The target is a Skp1-related protein from Caenorhabditis elegans, and the binder is a helical minibinder of 83 residues.

Target sequence: MSSEEQDVKIVTSDDVEFIVSPKIANQSKLLADFVVLNQREPIPLKNVTSEIFKKVIEWCEYHAEDIPKPPDNVEEKRTDDIGEWDVEFLKVDKGTLFELVLAATYLDIKGLFNVTCKSIANSIKGKSPEEIRAVFNLGNETNME

Starting binder: SSKREKIRRRISTMIKRMKEDGGDDDDAELAAMVIRMFLDSVLPDNFDEDEDDEEFFDRILRVLMKMLKAFKEFFREDARRRQ

Here is the predicted structure of the unmutated complex.
Amino acid sequence: MSSEEQDVKIVTSDDVEFIVSPKIANQSKLLADFVVLNQREPIPLKNVTSEIFKKVIEWCEYHAEDIPKPPDNVEEKRTDDIGEWDVEFLKVDKGTLFELVLAATYLDIKGLFNVTCKSIANSIKGKSPEEIRAVFNLGNETNME
Amino acid sequence: SSKREKIRRRISTMIKRMKEDGGDDDDAELAAMVIRMFLDSVLPDNFDEDEDDEEFFDRILRVLMKMLKAFKEFFREDARRRQ
Repeated sequence: MSSEEQDVKIVTSDDVEFIVSPKIANQSKLLADFVVLNQREPIPLKNVTSEIFKKVIEWCEYHAEDIPKPPDNVEEKRTDDIGEWDVEFLKVDKGTLFELVLAATYLDIKGLFNVTCKSIANSIKGKSPEEIRAVFNLGNETNME
Repeated sequence: SSKREKIRRRISTMIKRMKEDGGDDDDAELAAMVIRMFLDSVLPDNFDEDEDDEEFFDRILRVLMKMLKAFKEFFREDARRRQ
């Protein structure tokens, strides 16, 4: 019996439901496993809030029309070429940026993980520890003694 | 709290092992700095006890290992450019 691709329903840690199309779900190795399941049980994402998941979906929607990426053993030029949209998308506070790294790892979205990590690496490259603390605005502990 | 301190201790052990595996001292210090910023930014001060400690630690550790690997690759590429 062949299975057709189906929408994937998830529920975030703050109990918000999302319906994710196969085209978007297939960008996440975690969610892609459920695209061909017969059951439509919501998948609990216990460690991703709806706020962060909205940003994940926004990223996936933009990149759903991209040319498929080559395998990892191919040219690494991609890591140097953050598109203008991705740069703007990642203009968020540093806490949100780290939350995106957490979400991309959990959902296994390689493209999102790579651009988010590259953005963080670019923010700290060539800087002193004092400069890095200022860039990251470490909230309650910016003045560590 | 004590859960946050336990995580910091286990992460410190992981960084030490990365240095012993032939990692560059500069890479290890950068990793330690990023890990401290990560913990300060995403781990709440008031830790929720609903989640199992081991599951939480495994989740955080998995993220940190991937981040450290990515940072090493990005900075190795940058060092290559300087030559």

The site is a largely hydrophobic, helical surface that includes the target's Phe98, Leu102, Phe113, Cys117, Ile124 and Ile132, bordered by loops carrying Asn47, Thr79 and Lys125. The binder meets it with helices 2 and 3. Every structure and binding change described here is a computational prediction, not an observation. The starting design is the initial running best.

## Variant 1: Val42Phe and Phe74Ala

The binder's Val42 rests on the target's Phe98 and Leu102, and its Phe74 on Thr79, Cys117 and Lys118. What follows from Val42Phe together with Phe74Ala?

Predicted binding is weaker, with no reliable pose, so the starting design stays. The added ring may crowd one patch while alanine leaves another bare, but the effects cannot be separated.

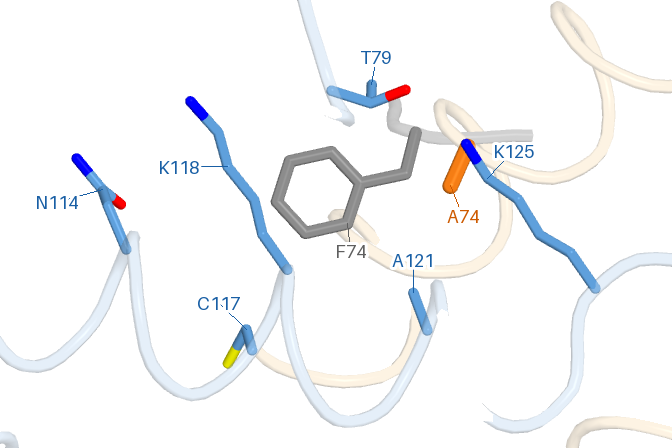
Phe74Ala near the target's Thr79, Cys117 and Lys118, with the old side chain gray, the new one orange and target residues blue. These views use one predicted model apiece and draw its polar contacts as dashes; the description keeps to bonds found in a majority of the models.

## Variant 2: Phe71Trp and Phe75Tyr

On helix 3, Phe71 contacts the target's Cys117, Ile120 and Ala121, while Phe75 contacts Ala121 and Ile124. How do Phe71Trp and Phe75Tyr fare?

The pair is computed to be unfavorable and is dropped. Its placement is uncertain, though this nonpolar patch may lack room for a larger ring or a partner for a hydroxyl.

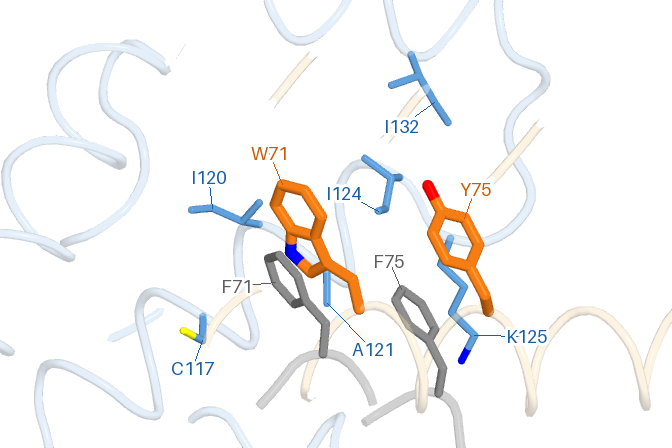
Phe71Trp and Phe75Tyr beside the target's Cys117, Ile120, Ala121 and Ile124.

## Variant 3: Arg59Ala

The binder's Arg59 lies against Asn47 in a target loop. What does Arg59Ala do?

It is predicted to diminish binding, and arginine stays. No dependable pose emerges, but alanine presumably cannot reach the loop or offer it a polar group.

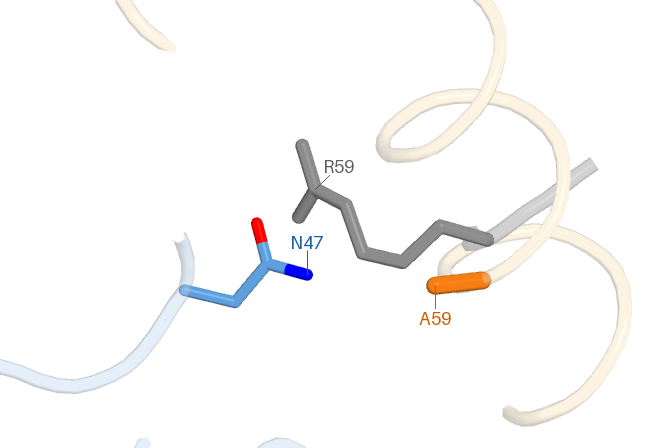
Arg59Ala near the target's Asn47.

## Variant 4: Arg62Phe and Phe74Met

Binder residue Arg62 has no lasting target contact, whereas Phe74 touches Thr79, Cys117 and Lys118. What is the effect of Arg62Phe with Phe74Met?

Predicted binding weakens, the pose is unresolved, and neither mutation is kept. Flexible methionine may replace a flat ring poorly, though the new phenylalanine could also be responsible.

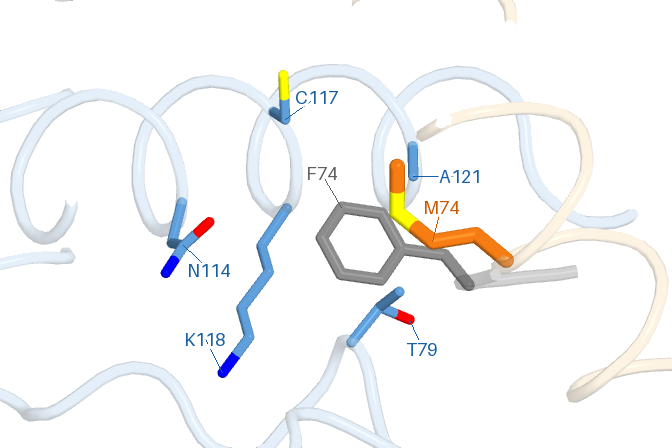
Phe74Met beside the target's Thr79, Cys117 and Lys118.

## Variant 5: Leu30Lys and Leu39Thr

On helix 2, Leu30 only grazes the target's Ile124, and Leu39 makes no consistent contact. How does the binder respond to Leu30Lys and Leu39Thr?

The combination is computed to be favorable and becomes the running best. Lys30 hydrogen-bonds to the backbone of the target's Lys127 and leans on Ile132, while Thr39 remains unengaged. The binder's Phe38 also gains contact with Val101, and Met67 with Phe113. Lysine plausibly suits this edge by pairing a nonpolar stem with a hydrogen-bonding tip, although its contribution is not isolated.

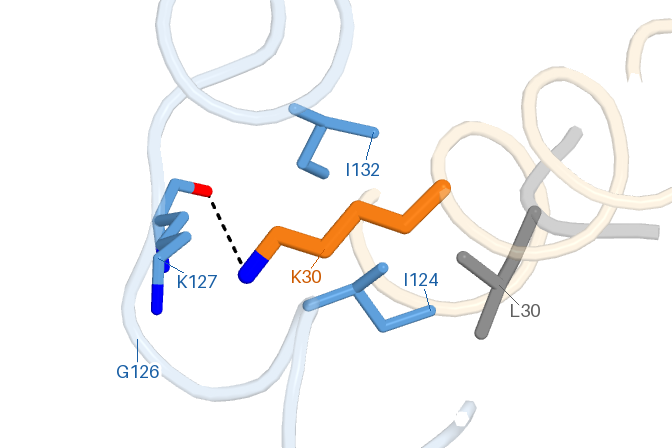
Leu30Lys near the target's Ile124, Lys127 and Ile132.

## Variant 6: Arg59Trp and Arg81Phe

The binder's Arg59 now just brushes Asn47, while its Arg81 touches and hydrogen-bonds to the target's Thr79. What comes of Arg59Trp plus Arg81Phe?

They are predicted to be severely damaging and are discarded. The model finds no convincing arrangement. Both swaps replace a flexible, charged side chain with a rigid aromatic one, which may suit these polar loops poorly.

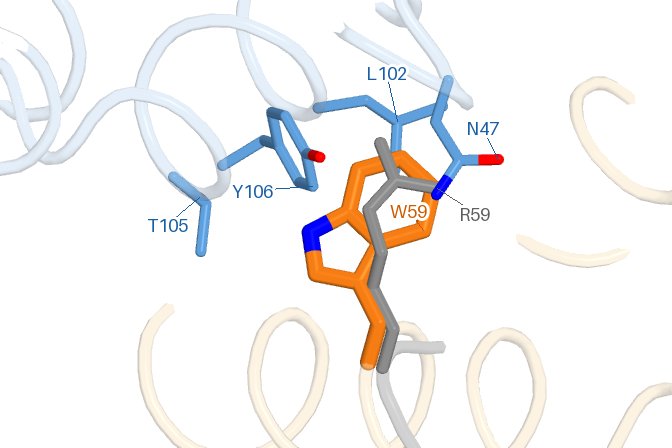
Arg59Trp near the target's Asn47, Leu102 and Tyr106.

## Variant 7: Arg59Lys

Arg59Lys keeps the positive charge on a binder residue that only lightly touches the target's Asn47. How does it compare?

Predicted binding is much weaker, so arginine remains. Lys59 settles against the target's Tyr106, and the binder's Phe56 picks up Asn47. These contacts do not explain the loss, but charge alone appears insufficient. Arginine's broad, hydrogen-bonding guanidinium group may matter.

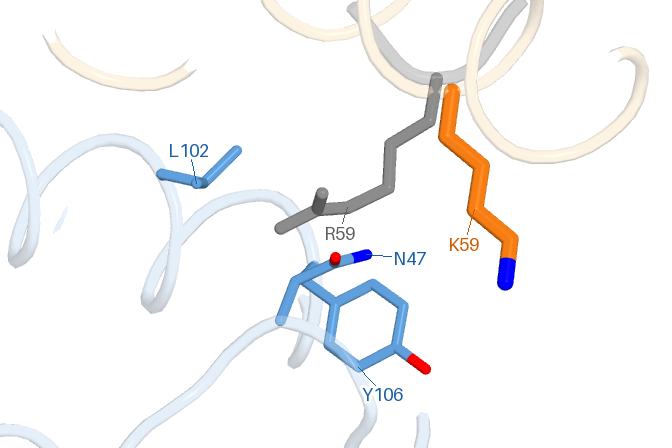
Arg59Lys near the target's Asn47 and Tyr106.

## Variant 8: Ile60Leu and Val63Phe

The binder's Ile60 skims the target's Leu102, and Val63 sits on Leu102 and Thr105. What happens with Ile60Leu and Val63Phe?

The pair is computed to be highly unfavorable, yields no trustworthy pose and is set aside. A ring may be too bulky where valine meets the target helix, though the leucine could contribute.

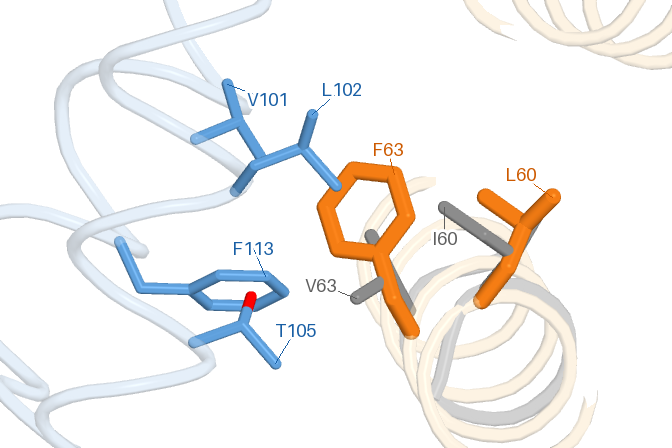
Ile60Leu and Val63Phe facing the target's Val101, Leu102, Thr105 and Phe113.

## Variant 9: Phe75Val

In the running best, Phe75 contacts the target's Ile124. How does Phe75Val fare?

It is predicted to diminish binding sharply, so phenylalanine stays. With no secure pose the reason is tentative: valine may fall short of Ile124, and its branching near the backbone is less suited to a helix.

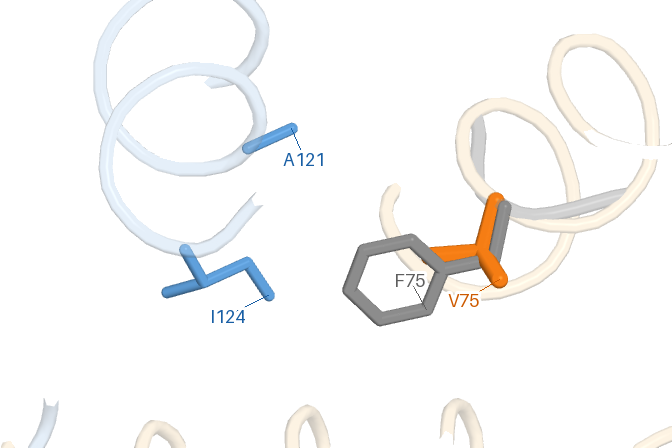
Phe75Val near the target's Ala121 and Ile124.

## Variant 10: Phe74Val

The binder's Phe74 currently covers the target's Cys117, Lys118 and Ala121. What does Phe74Val change?

Predicted binding is weaker, and the mutation is not kept. Val74 retains Ala121 but loses Cys117 and Lys118. The ring's breadth probably matters here, consistent with the earlier variants carrying alanine or methionine.

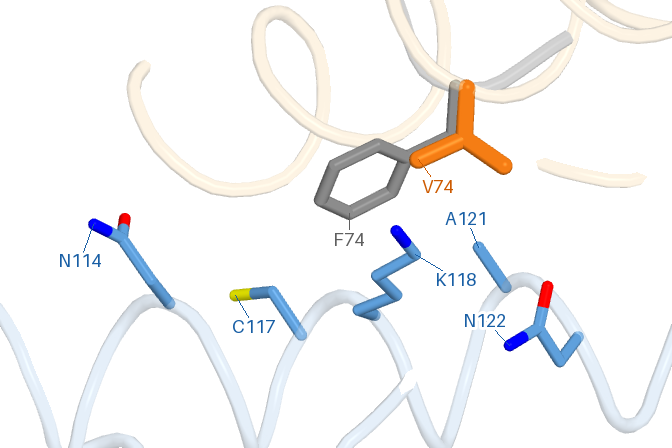
Phe74Val beside the target's Cys117, Lys118 and Ala121.

## Variant 11: Phe71Tyr and Glu77Arg

Binder residue Phe71 rests on the target's Ile120 and Ala121, and Glu77 on Thr79. What results from Phe71Tyr with Glu77Arg?

Together they are predicted to be very damaging, with no clear binding mode, and are dropped. Tyrosine may bury an unpaired hydroxyl, or arginine may be repelled by the target's Lys77 and Arg78.

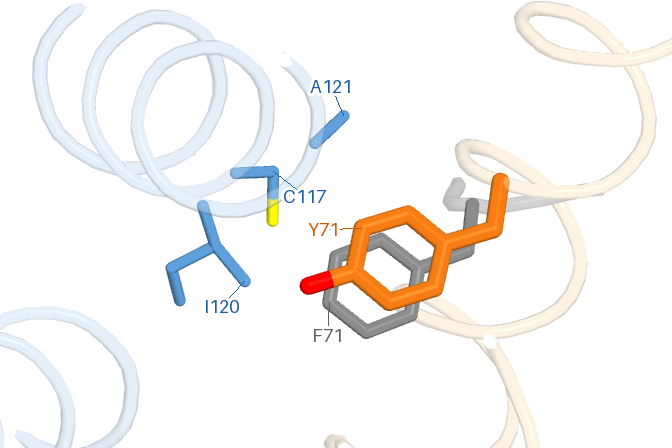
Phe71Tyr beside the target's Cys117, Ile120 and Ala121.

## Variant 12: Met67Ala and Phe74Met

The binder's Met67 touches the target's Val101 and Phe113, while Phe74 spans Cys117, Lys118 and Ala121. Where do Met67Ala and Phe74Met lead?

Predicted binding is far weaker and the pose uncertain, so the running best stands. Alanine could leave a central cavity. However, the earlier Phe74Met variant had a different partner mutation and parent, so the larger loss cannot be pinned on Met67Ala.

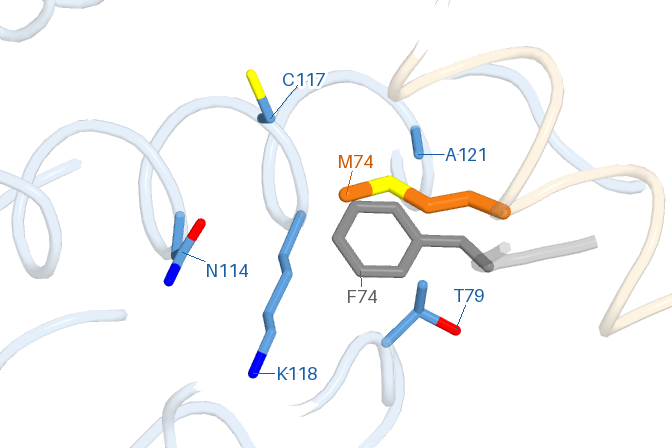
Phe74Met near the target's Cys117, Lys118 and Ala121.

## Variant 13: Ser41Asn

Ser41, on binder helix 2, lies against the target's Phe98. What does Ser41Asn do?

It is predicted to boost binding and joins the running best. Asn41 keeps Phe98 and adds a hydrogen bond to the backbone of Gly95, probably because its amide reaches farther than serine's hydroxyl. Elsewhere, the binder's Val42 gains contact with Phe98, Phe56 with Asn47 and Arg59 with Tyr106, while Val63 loses Leu102.

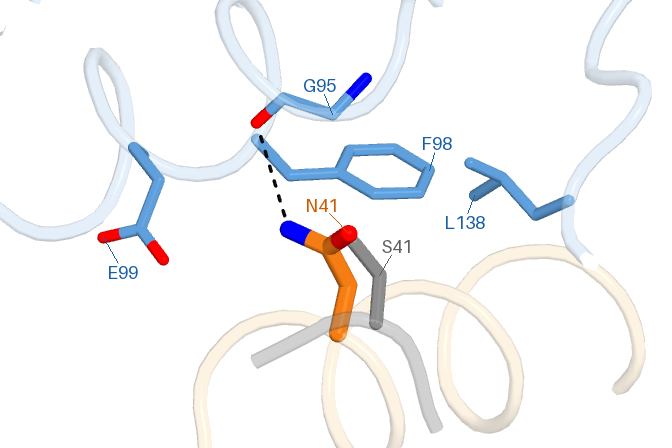
Ser41Asn beside the target's Gly95 and Phe98.

## Variant 14: Arg8Ile and Lys30Asp

Arg8, on binder helix 1, has no regular target contact, while Lys30 bonds to the target's Lys127 backbone and touches Ile132. How do Arg8Ile and Lys30Asp fare?

They are computed to be strongly unfavorable and are not kept. No reliable pose is found. Short, negative aspartate cannot donate lysine's hydrogen bond, which is a likely cause, though Arg8Ile might disturb the binder itself.

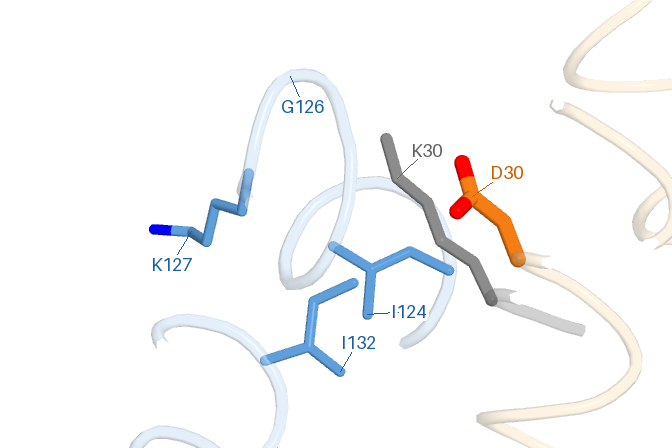
Lys30Asp near the target's Lys127 and Ile132.

## Variant 15: Arg59Asn and Lys66Phe

The binder's Arg59 now leans on the target's Tyr106, and Lys66 on Phe113. What follows from Arg59Asn with Lys66Phe?

Predicted binding is much weaker, the placement is doubtful, and both are discarded. Asparagine lacks arginine's reach and charge, so the loss fits the other replacements at that position, but Lys66Phe may share the blame.

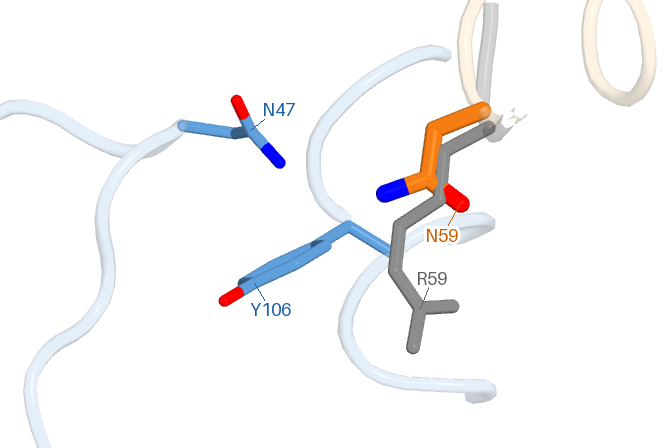
Arg59Asn near the target's Asn47 and Tyr106.

## Variant 16: Glu77Leu

The binder's Glu77 makes only glancing contact with the target's Lys77. What is the effect of Glu77Leu?

It is predicted to be highly damaging, so glutamate stays. Leu77 touches the target's Glu76, and the binder's distant Asn41 loses its bond to Gly95. Removing a negative charge near the target's Lys77 and Arg78 may cost attraction, which would also fit the variant containing Glu77Arg.

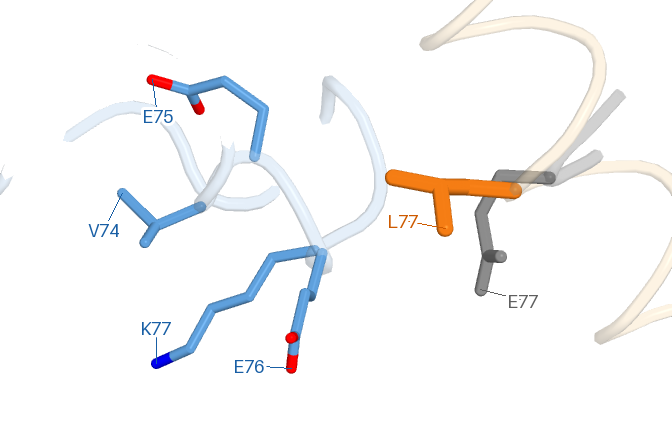
Glu77Leu beside the target's Glu76 and Lys77.

## Variant 17: Val63Thr

At this point the binder's Val63 contacts the target's Thr105. How does Val63Thr compare?

It is predicted to be advantageous and becomes the running best. Thr63 touches both Leu102 and Thr105, and the binder's Ile60 also settles onto Leu102. Threonine keeps valine's compact shape, unlike the phenylalanine tried earlier, and may seat better on this partly polar patch. No hydrogen bond to the target appears that would explain the gain.

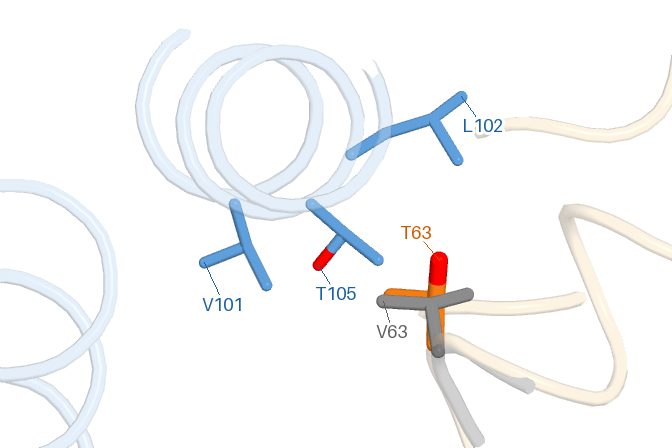
Val63Thr facing the target's Val101, Leu102 and Thr105.

## What the target wants

The best design overall carries Leu30Lys, Leu39Thr, Ser41Asn and Val63Thr. Its predicted binding is far stronger than the starting design's, and its interface is modelled with confidence.

Final binder: SSKREKIRRRISTMIKRMKEDGGDDDDAEKAAMVIRMFTDNVLPDNFDEDEDDEEFFDRILRTLMKMLKAFKEFFREDARRRQ

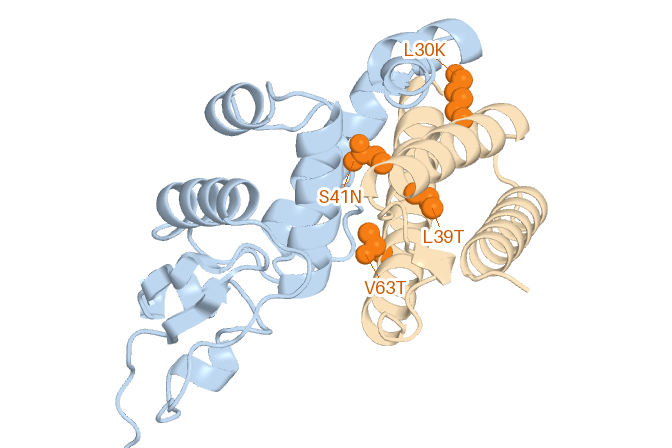
The final complex, with the target pale blue, the binder pale orange and side chains that differ from the start as orange spheres.

The predictions favor a closely fitted hydrophobic center. On binder helix 2, Val34, Met37, Phe38 and Val42 surround the target's Phe98, while Met33 covers Pro129 and Ile132. On helix 3, Met67 meets Val101 and Phe113, and Phe71, Phe74 and Phe75 cover the stretch from Cys117 to Ile124. Single mutations support phenylalanine over valine at 74 and 75. The evidence for Val42, Met67 and Phe71 comes only from paired changes, and the other residues named here were never varied.

Around that center, the predictions favor polar side chains of the appropriate length: lysine at binder position 30 for the Lys127 backbone, asparagine at 41 for the Gly95 backbone, and compact threonine at 63. Arginine is preferred at 59, where it finally hydrogen-bonds to Asn47 and the Lys46 backbone. Acidic residues complement the target's basic rim, with the binder's Glu77 beside Lys77 and Arg78, and its Asp78 forming a salt bridge with Lys125.

The predictions argue against shrinking the helix 3 phenylalanines and, less certainly, against adding bulk at 42, 63 or 71 or reversing the charge at 30. They also disfavor replacing Arg59 or Glu77, even where those residues seem to touch the target only lightly.